# An antibody Fv against an ImmA/IrrE family metallo-endopeptidase

A single tryptophan stood out among the charged and polar side chains at this site on the ImmA/IrrE family metallo-endopeptidase of Rothia dentocariosa. All structures and outcomes here came from structure prediction, not laboratory measurement.

Target sequence: MLYNPWQHAKALGMRIIERDFTDDNILGLYLGKGAIALNSSMTYPVARCILAHEIVHAEKHHEPGTGNQHPAWVAYIERECDRIAALRLITADDLQRLADCPAYERGGGDSR

Starting Fv: VH: EVQLQESGTELVKPGASVKISCKASGYDFTDSPMHWVKQRPEQGLEWIGYITPFDDEIKYNEKFKVKATLTADQSSSTAYMQLNSLTSEDSAVYFCKRFQLEPGGRDYWGQGTTLTVSS VL: DIELTQSPSSLSASLGGKVTITCKASQDISNRVGWYQHKPGKGPRLLIHYSNSLAPGIPSRFRGSGSGRDYSFSISNLEGGDIATYYCLQYRNGYTFGGGTKLEIK

Structure prediction before any mutation:
Amino acid sequence: MLYNPWQHAKALGMRIIERDFTDDNILGLYLGKGAIALNSSMTYPVARCILAHEIVHAEKHHEPGTGNQHPAWVAYIERECDRIAALRLITADDLQRLADCPAYERGGGDSR
Amino acid sequence: EVQLQESGTELVKPGASVKISCKASGYDFTDSPMHWVKQRPEQGLEWIGYITPFDDEIKYNEKFKVKATLTADQSSSTAYMQLNSLTSEDSAVYFCKRFQLEPGGRDYWGQGTTLTVSS
Amino acid sequence: DIELTQSPSSLSASLGGKVTITCKASQDISNRVGWYQHKPGKGPRLLIHYSNSLAPGIPSRFRGSGSGRDYSFSISNLEGGDIATYYCLQYRNGYTFGGGTKLEIK
């Protein structure tokens, strides 16, 4: 059975908001307080990967405007969120799902 | 199941205003934008704009920016479109619609509101 | 504003045949294109989004392709139920429908 991040977010009490972003390179964003925004222009396979990534931010309480803003630390945090999300996607999936995930095209973390 | 229920058929005079409603049910109204689309037989489909009920963000097609005003009422799960200074060119069928990303991308459309502007 | 030029405006084809409709954008829309079917008395129905991704429940005889500014939509094994007007929609920047293609089946 495939990992379904929509079901996972629901079980955690998170809200998922679909919307346009002014910068269309932003695919997803953790808004804080359990709310996640997704770019409505994504395909389902891409959105699945992006949502899995943003769930990790929510689980780790990466609230907007908090934490270390140094670029190296931000990059480390994003890599860790990608790693955890990928493990969930892979353990429920085959190699086809890995080929569908454009993790490199995310808008980068939402922390500043 | 998701349903979008629009207000009924309207017959109005030139120069008047009308407010068309779209009541959403079967999902959380604030989860996605509500779009409005104009349909005329010879001109096809035209996008008017959307409102994002979560934070009241609105985007208009420039052609309709003066003609239309979009609002939303979260407590009643209802989106509204007001059309001003009506002319015969505003006679059309108007749809509200919602796109849902999960799973696989689905559109939901209202039944359409027929507006007739005549003297 | 991004303009969409949809061609042809109408076409006629035989049951079991194949048709192709094209949509050309005034600028790159990076696959942000959808294809809709519209029948009288019903709301439009989404067939394809993101250039080539089938909407849920849409049979694979509907296909989309393209990139950049140039996009195509085809229907294979035409059925009587395919009689409709078809529209492309760009959603890269704002939302713009193409002019539509009326399909008749003989």
């Amino acid at each position: 059975m495939l990992y379904n991040p929509w079901q996972h977010a629901k079980a955690l009490g998170m809200r998922i908001i679909e919307r346009d972003f002014t910068d269309d390179n932003i695919l997803g964003l953790y808004l804080g307080k359990g709310a996640i925004a997704l770019n409505s222009s994504m395909t389902y396979p891409v959105a699945r990967c992006i949502l899995a990534h943003e769930i990790v931010h929510a689980e780790k309480h990466h609230e907007p405007g908090t934490g270390n803003q140094h670029p190296a630390w931000v990059a480390y945090i994003e890599r860790e969120c990608d790693r955890i999300a990928a493990l969930r996607l892979i353990t429920a999936d085959d190699l086809q799902r890995l080929a569908d995930c454009p993790a490199y095209e995310r808008g980068g973390g939402d922390s500043r | 199941e998701v349903q979008l229920q629009e207000s009924g058929t309207e017959l109005v005079k030139p120069g008047a205003s009308v407010k068309i409603s779209c009541k959403a049910s079967g999902y959380d109204f604030t989860d996605s934008p509500m779009h409005w689309v104009k349909q005329r037989p010879e001109q096809g489909l035209e996008w008017i704009g959307y409102i994002t009920p979560f934070d009241d963000e609105i985007k208009y097609n420039e052609k309709f920016k003066v003609k239309a005003t979009l609002t939303a009422d979260q407590s009643s799960s209802t989106a509204y479109m007001q059309l001003n200074s009506l002319t015969s060119e505003d006679s059309a069928v108007y749809f509200c619609k919602r796109f849902q990303l999960e799973p696989g991308g689905r559109d939901y459309w209202g039944q359409g509101t027929t507006l007739t502007v005549s003297s | 504003d991004i303009e969409l030029t949809q061609s042809p405006s109408s076409l006629s084809a035989s049951l079991g045949g194949k048709v192709t409709i094209t949509c050309k954008a005034s600028q790159d829309i990076s696959n942000r294109v959808g294809w809709y079917q519209h029948k009288p008395g019903k709301g439009p129905r989404l067939l394809i989004h993101y250039s080539n991704s089938l909407a849920p429940g849409i049979p694979s005889r509907f296909r989309g392709s393209g990139s950049g500014r140039d996009y195509s939509f085809s229907i294979s094994n035409l059925e009587g139920g395919d009689i409709a007007t078809y529209y492309c929609l760009q959603y890269r920047n704002g939302y713009t429908f193409g002019g539509g293609t009326k399909l008749e089946i003989k």

Binder residues are labeled VH or VL and numbered sequentially along each chain; unlabeled residues belong to the target. Initially, CDR-H1 and CDR-H2 lay against Arg15 through Asp20, CDR-H3 reached Trp6 and Glu18, and VL met Asp20, Asp24, Ser41 and Thr43. Each variant was compared with the baseline, the best design up to that point.

## VH F54L and VL Y50F

Incorporating VH F54L and VL Y50F was predicted to reduce affinity. VH Phe54 in CDR-H2 had rested against Arg15, Ile17 and Leu31, and VL Tyr50 in CDR-L2 against Thr43. The variant could not be placed reliably, so the loss of the ring could not be separated from that of the hydroxyl.

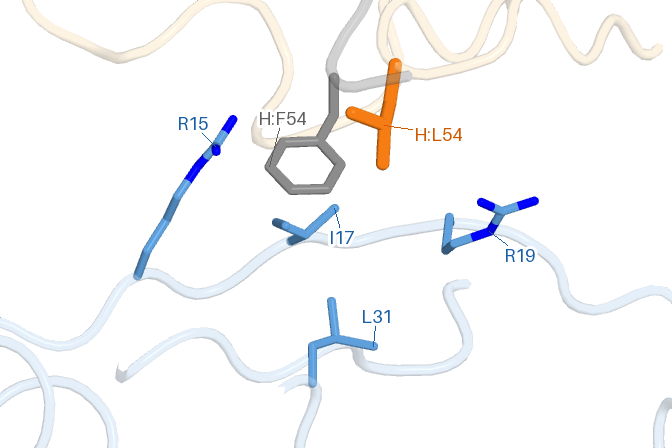
VH F54L near Arg15, Ile17, Arg19 and Leu31, with the old side chain gray, the new one orange and target residues blue. Each close-up shows one of several predicted models, with close polar atoms joined by dashes; the text follows the consensus of the predictions, so the two can differ.

## VH Q100I and VH P103E

With VH Q100I and P103E engineered into CDR-H3, the Fv was a tighter predicted partner. VH Ile100 only grazed Glu18, as glutamine had, and VH Glu103 gave up proline's faint contact with Tyr44. Between them, however, VH Glu102 gained a salt bridge to Lys10, perhaps because the loop settled differently. Both edits entered the baseline.

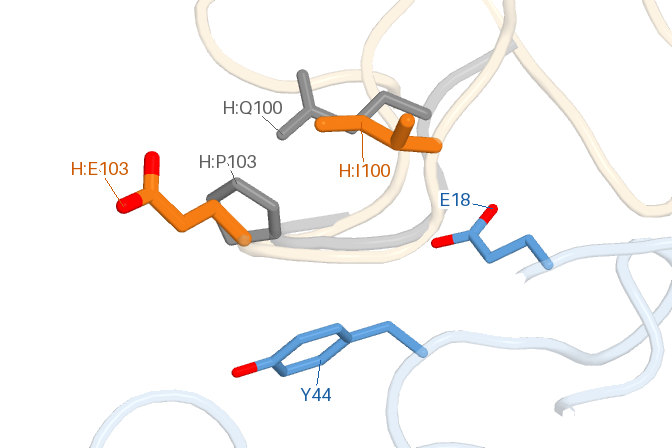
VH Q100I and P103E with Glu18 and Tyr44.

## VH L101W and VL Y50M

When VH L101W and VL Y50M were modeled, the complex was greatly destabilized. VH Leu101 in CDR-H3 had nestled among Glu18, Met42 and Ala47, with a backbone hydrogen bond to Glu18, while VL Tyr50 covered Thr43. No dependable structure emerged. Tryptophan may have been too bulky, although methionine could also have contributed.

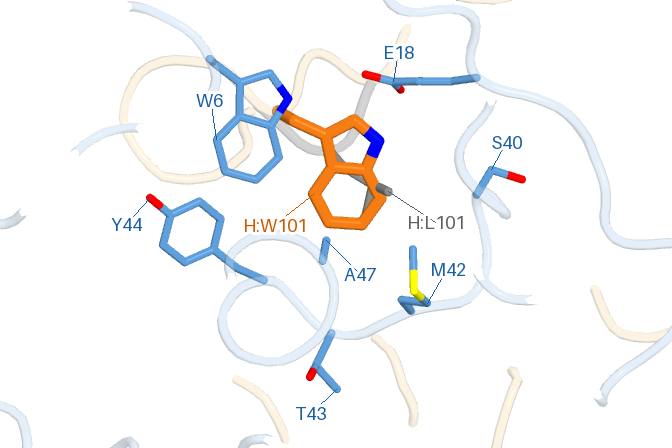
VH L101W amid Trp6, Glu18, Met42 and Ala47.

## VH S32L

Applying VH S32L weakened the predicted interaction. In CDR-H1, leucine leaned on Glu18, which serine had only brushed, and VH Asp31 reached Ile17. But VH Asp28 lost its salt bridge to Arg15, and VH Pro33 eased away from Arg19, suggesting that the added bulk displaced the loop.

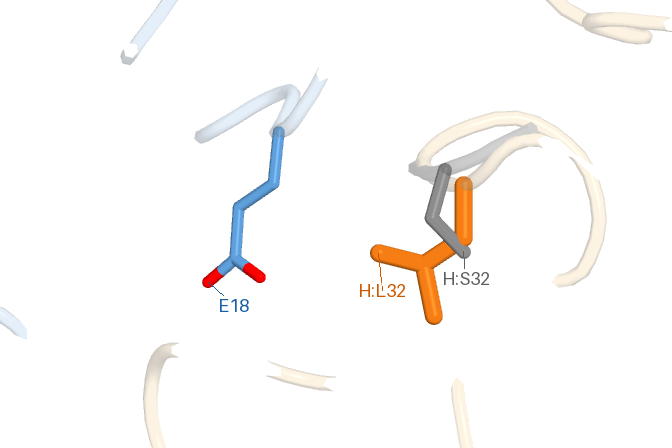
VH S32L beside Glu18.

## VH E102I

Incorporating VH E102I sharply reduced predicted affinity. Glutamate had lain against Trp6 while pairing with Lys10; with isoleucine, the binding arrangement became uncertain. Losing the charge and branching the side chain near the backbone were both possible factors, but the contacts did not establish a cause.

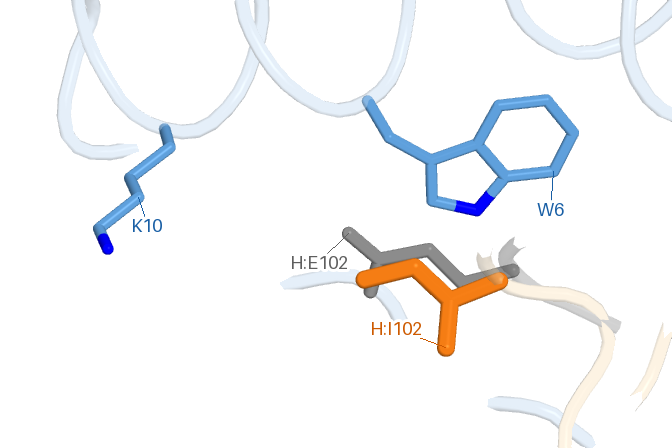
VH E102I with Trp6 and Lys10.

## VH Y50T

With VH Y50T, the Fv was an essentially unchanged partner in the prediction. This CDR-H2 tyrosine had touched and hydrogen-bonded to Asp20, whereas threonine made no lasting contact, and VH Phe54 slipped off Arg15. The tyrosine's bond therefore seemed dispensable. The baseline stayed as it was.

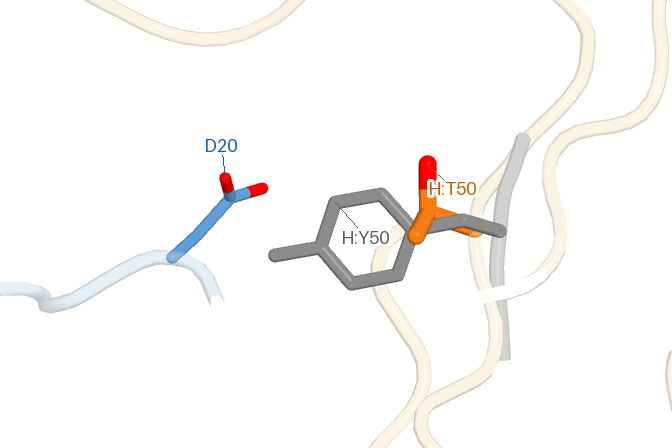
VH Y50T near Asp20.

## VH T30I and VH Y50K

When VH T30I and Y50K were modeled, the complex was destabilized. Isoleucine in CDR-H1 still touched Arg15 but could not replace threonine's hydrogen bond. Lysine formed a salt bridge to Asp20, while VL Tyr95 lost its hydrogen bond there. VL Arg32 gained a bond to Ser41, but packing loosened at Arg19 and Met42. The new interactions apparently did not repay the losses.

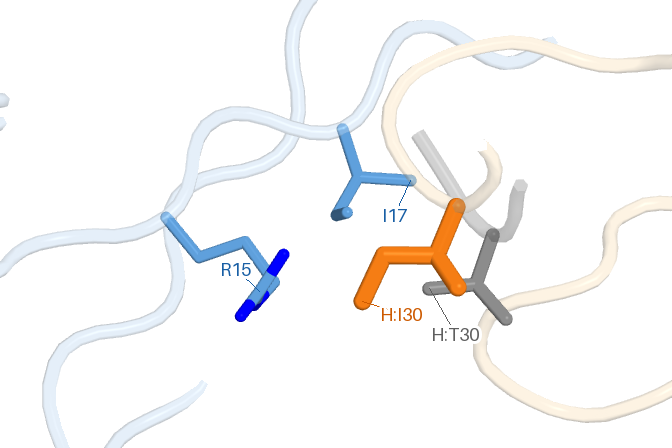
VH T30I with Arg15 and Ile17.

## VL Y91H

Applying VL Y91H strengthened the predicted interaction. In CDR-L3, histidine kept tyrosine's packing against Ser41 and added a hydrogen bond to it. VL Tyr50 also spread onto Ser41 and Met42, and VH Leu101 reached Leu38. The smaller, polar ring plausibly let this target loop sit closer. The edit was carried forward.

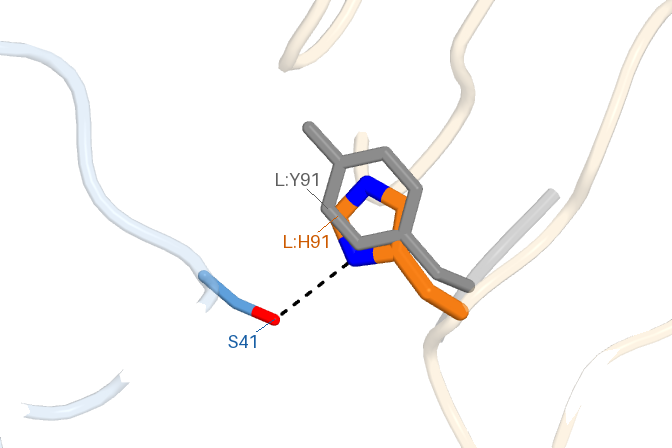
VL Y91H beside Ser41.

## VH L101K

Incorporating VH L101K was predicted to cut affinity severely. Leucine had fitted among Glu18, Leu38, Met42 and Ala47, and the lysine variant had no reliable placement. This edit stood alone, so it implicated the position directly: a largely nonpolar pocket probably could not accommodate a charge, even with Glu18 nearby.

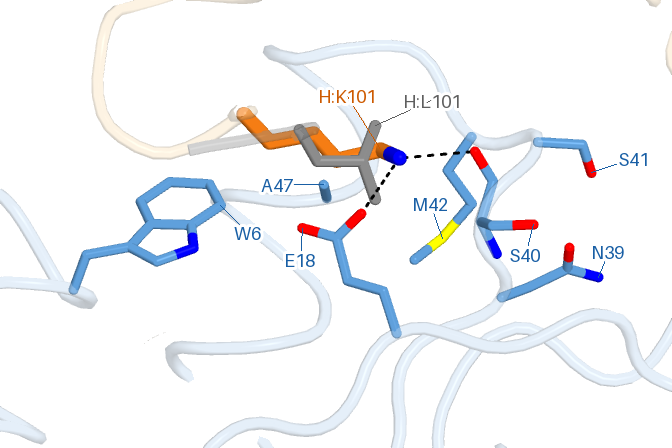
VH L101K amid Trp6, Glu18, Met42 and Ala47.

## VH T30D and VH E102V

With VH T30D and E102V, the Fv became a looser predicted partner. Aspartate turned the hydrogen bond with Arg15 into a salt bridge. Valine retained contact with Trp6 and made a backbone hydrogen bond to Glu18, but could not pair with Lys10. VH Asp31 gained Ile17, and VL Tyr50 left Met42. The contacts did not explain why this variant held a defined position when the similar isoleucine variant had not.

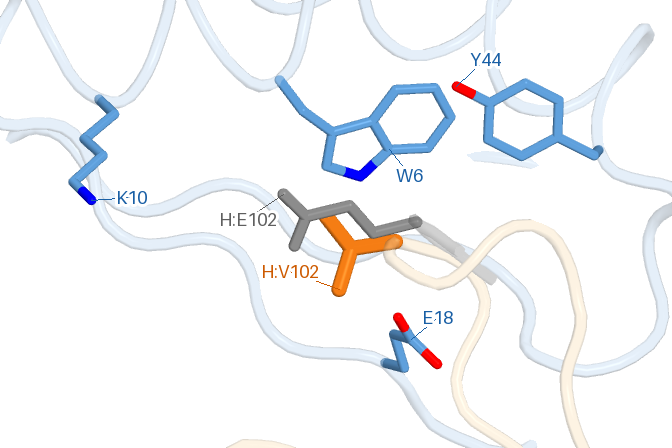
VH E102V with Trp6, Lys10, Glu18 and Tyr44.

## VH I100V

When VH I100V was modeled, the complex was about as stable as before. Both side chains only skimmed Glu18, so removing one carbon probably cost little. The baseline kept isoleucine.

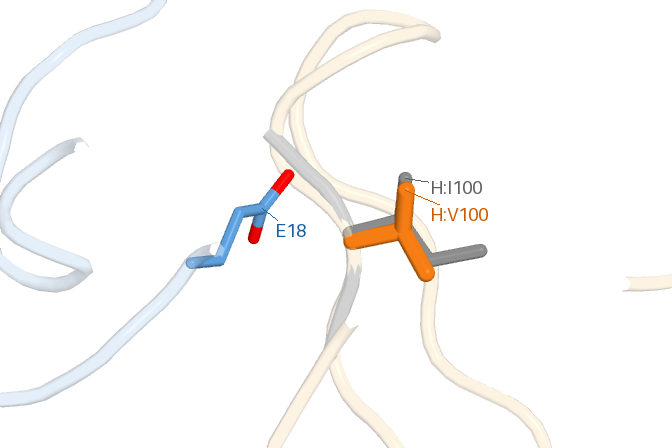
VH I100V near Glu18.

## VH D55E and VH L101A

Applying VH D55E and L101A greatly weakened the predicted interaction. VH Asp55 in CDR-H2 had paired with Arg19, and VH Leu101 had filled the pocket by Met42 and Ala47. The variant gave no trustworthy arrangement. Alanine may have left that pocket empty, though the longer acid could also have disturbed the pairing.

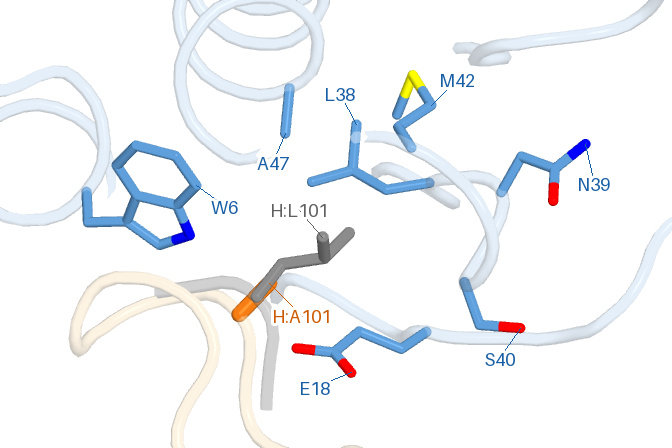
VH L101A amid Glu18, Leu38, Met42 and Ala47.

## VH F99N and VL R92E

Incorporating VH F99N and VL R92E lowered predicted affinity steeply. VL Arg92 in CDR-L3 had formed a salt bridge with Asp24; glutamate, sharing that residue's charge, made no steady contact. Asparagine in CDR-H3 kept phenylalanine's light touch on Glu18 but not on Ser40. VH Pro33 gained Glu18, while packing around Ser41 and Met42 receded. Charge repulsion and loss of the ring were both plausible causes.

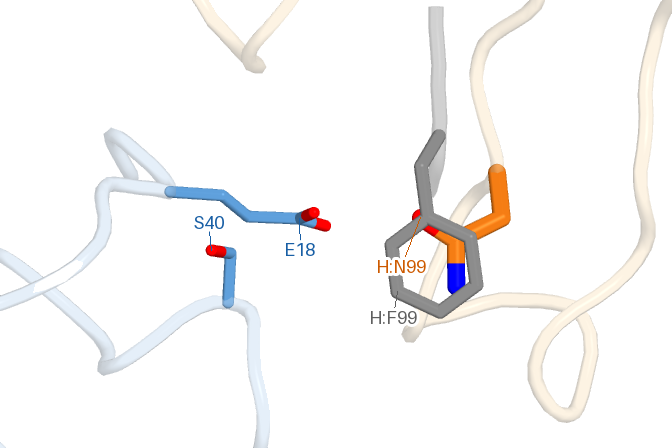
VH F99N with Glu18 and Ser40.

## VH E57G and VH F99V

With VH E57G and F99V, the Fv was a much looser predicted partner. Glycine removed a CDR-H2 salt bridge to Arg19, and valine no longer reached Ser40. VL Tyr50 again withdrew from Ser41 and Met42, and VL His91 lost its hydrogen bond. This recurrence suggested that VH Phe99 supported neighboring contacts, although it was never changed alone.

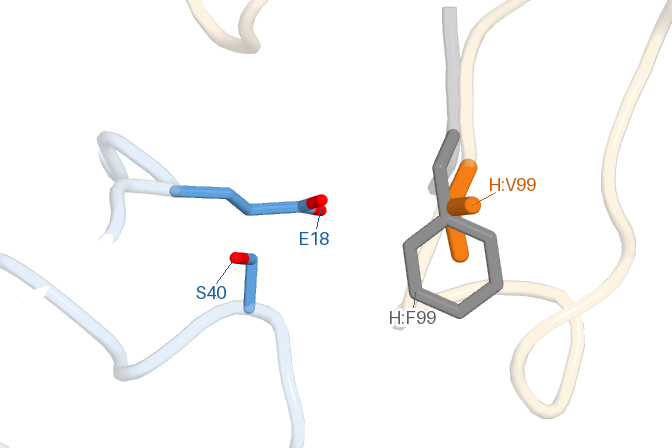
VH F99V with Glu18 and Ser40.

## VH E102Q and VH G104W

When VH E102Q and G104W were modeled, stability was largely unaffected. Glutamine gave up the Lys10 salt bridge but stayed against Trp6 and made a backbone bond to Glu18. Tryptophan lay against Tyr44, which glycine had scarcely reached. VL His49 gained Thr43, while contacts with Leu38 and Met42 thinned. Gains may have offset losses, and neither edit was kept.

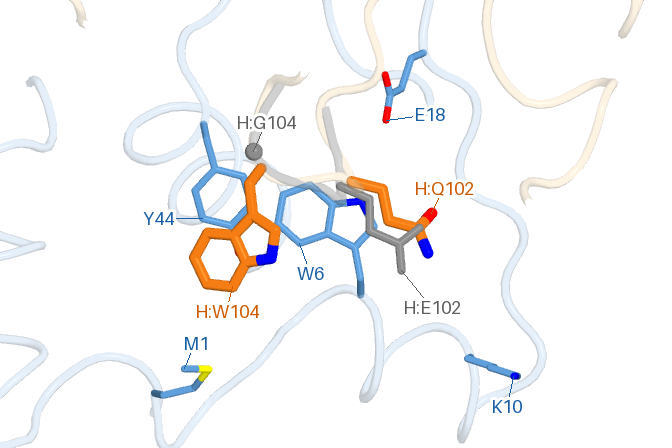
VH E102Q and G104W with Trp6, Lys10, Glu18 and Tyr44.

## VH P33N and VL Y95R

Applying VH P33N and VL Y95R greatly strengthened the predicted interaction. In CDR-L3, arginine replaced tyrosine's hydrogen bond to Asp20 with a salt bridge, a natural match for that acid. Asparagine in CDR-H1 only brushed Glu18, Arg19 and Asp20. VH Thr52 gained Arg19, VH Phe54 reached Leu31, and VH Ile100 settled onto Glu18, although VH Tyr50 lost its bond to Asp20 and VH Leu101 left Leu38. Both edits entered the baseline, their separate contributions unresolved.

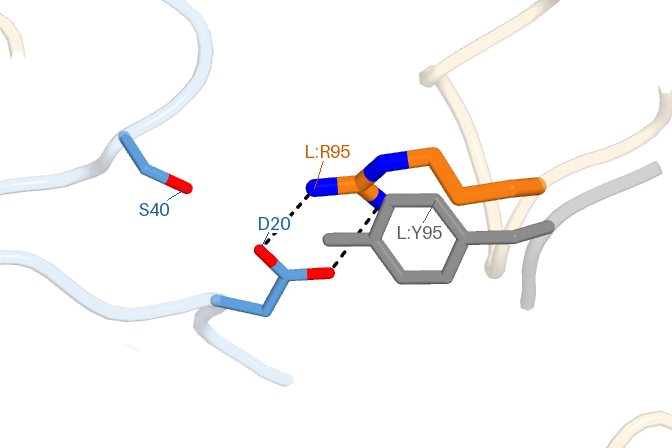
VL Y95R with Asp20 and Ser40.

## VH E102V and VL R92H

Incorporating VH E102V and VL R92H was predicted to reduce affinity. Valine preserved the Trp6 contact and the backbone bond to Glu18 but lost the Lys10 salt bridge. Histidine hardly reached Asp24, arginine's former partner. New packing of VL Arg32 against Ser41 apparently could not compensate for the missing charge pairs.

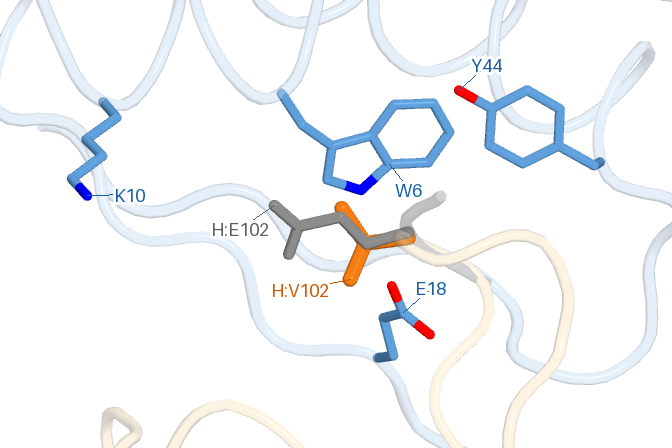
VH E102V with Trp6, Lys10, Glu18 and Tyr44.

## VH Y50E and VH G104K

With VH Y50E and G104K, the Fv was a comparable predicted partner. Glutamate put a negative charge near Asp20, where tyrosine had rested, and lysine made the Tyr44 contact that glycine had mostly lacked. Nearby VL Arg95 may have softened the repulsion. The baseline was retained.

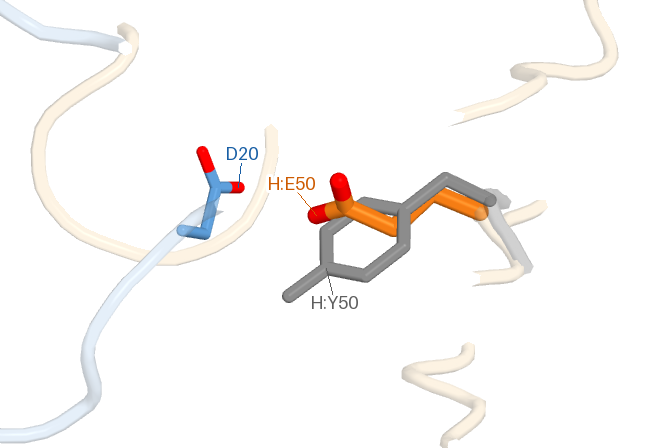
VH Y50E near Asp20.

## What the predictions favored

The best design carried VH P33N, Q100I and P103E with VL Y91H and Y95R. Its predicted binding was far better than that of the starting Fv, and its interface was modeled with confidence.

Final Fv: VH: EVQLQESGTELVKPGASVKISCKASGYDFTDSNMHWVKQRPEQGLEWIGYITPFDDEIKYNEKFKVKATLTADQSSSTAYMQLNSLTSEDSAVYFCKRFILEEGGRDYWGQGTTLTVSS VL: DIELTQSPSSLSASLGGKVTITCKASQDISNRVGWYQHKPGKGPRLLIHYSNSLAPGIPSRFRGSGSGRDYSFSISNLEGGDIATYYCLQHRNGRTFGGGTKLEIK

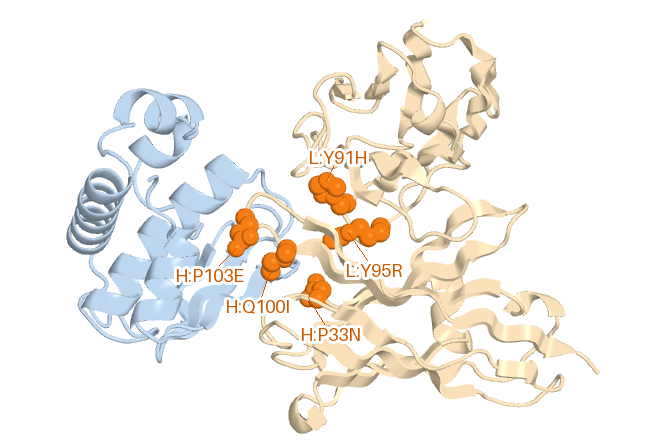
The final complex, with the target pale blue, the binder pale orange and side chains that differ from the start as orange spheres.

The predictions favored a medium-sized hydrophobic anchor, VH Leu101, against Met42 and Ala47, with backbone hydrogen bonds to Glu18. Around it they favored complementary charges: VH Asp55 and Glu57 for Arg19, VH Glu102 for Lys10 beside Trp6, VL Arg95 for Asp20, and VL Arg32 and Arg92 for Asp24. Ser41 suited a small hydrogen-bonding ring, VL His91. The best design also kept VH Thr30 bonded to Arg15 and aromatic rings at VH 54, VH 99 and VL 50, though these were tested only in paired edits.

VH 100 tolerated valine, VH 50 threonine or glutamate, and VH 104 larger residues in paired edits. The predictions argued against bulk at VH 32, branched hydrophobic residues at VH 102, removing the charges that faced Arg19 and Asp24, and, most consistently, replacing the leucine at VH 101 with a charged, much larger or much smaller side chain.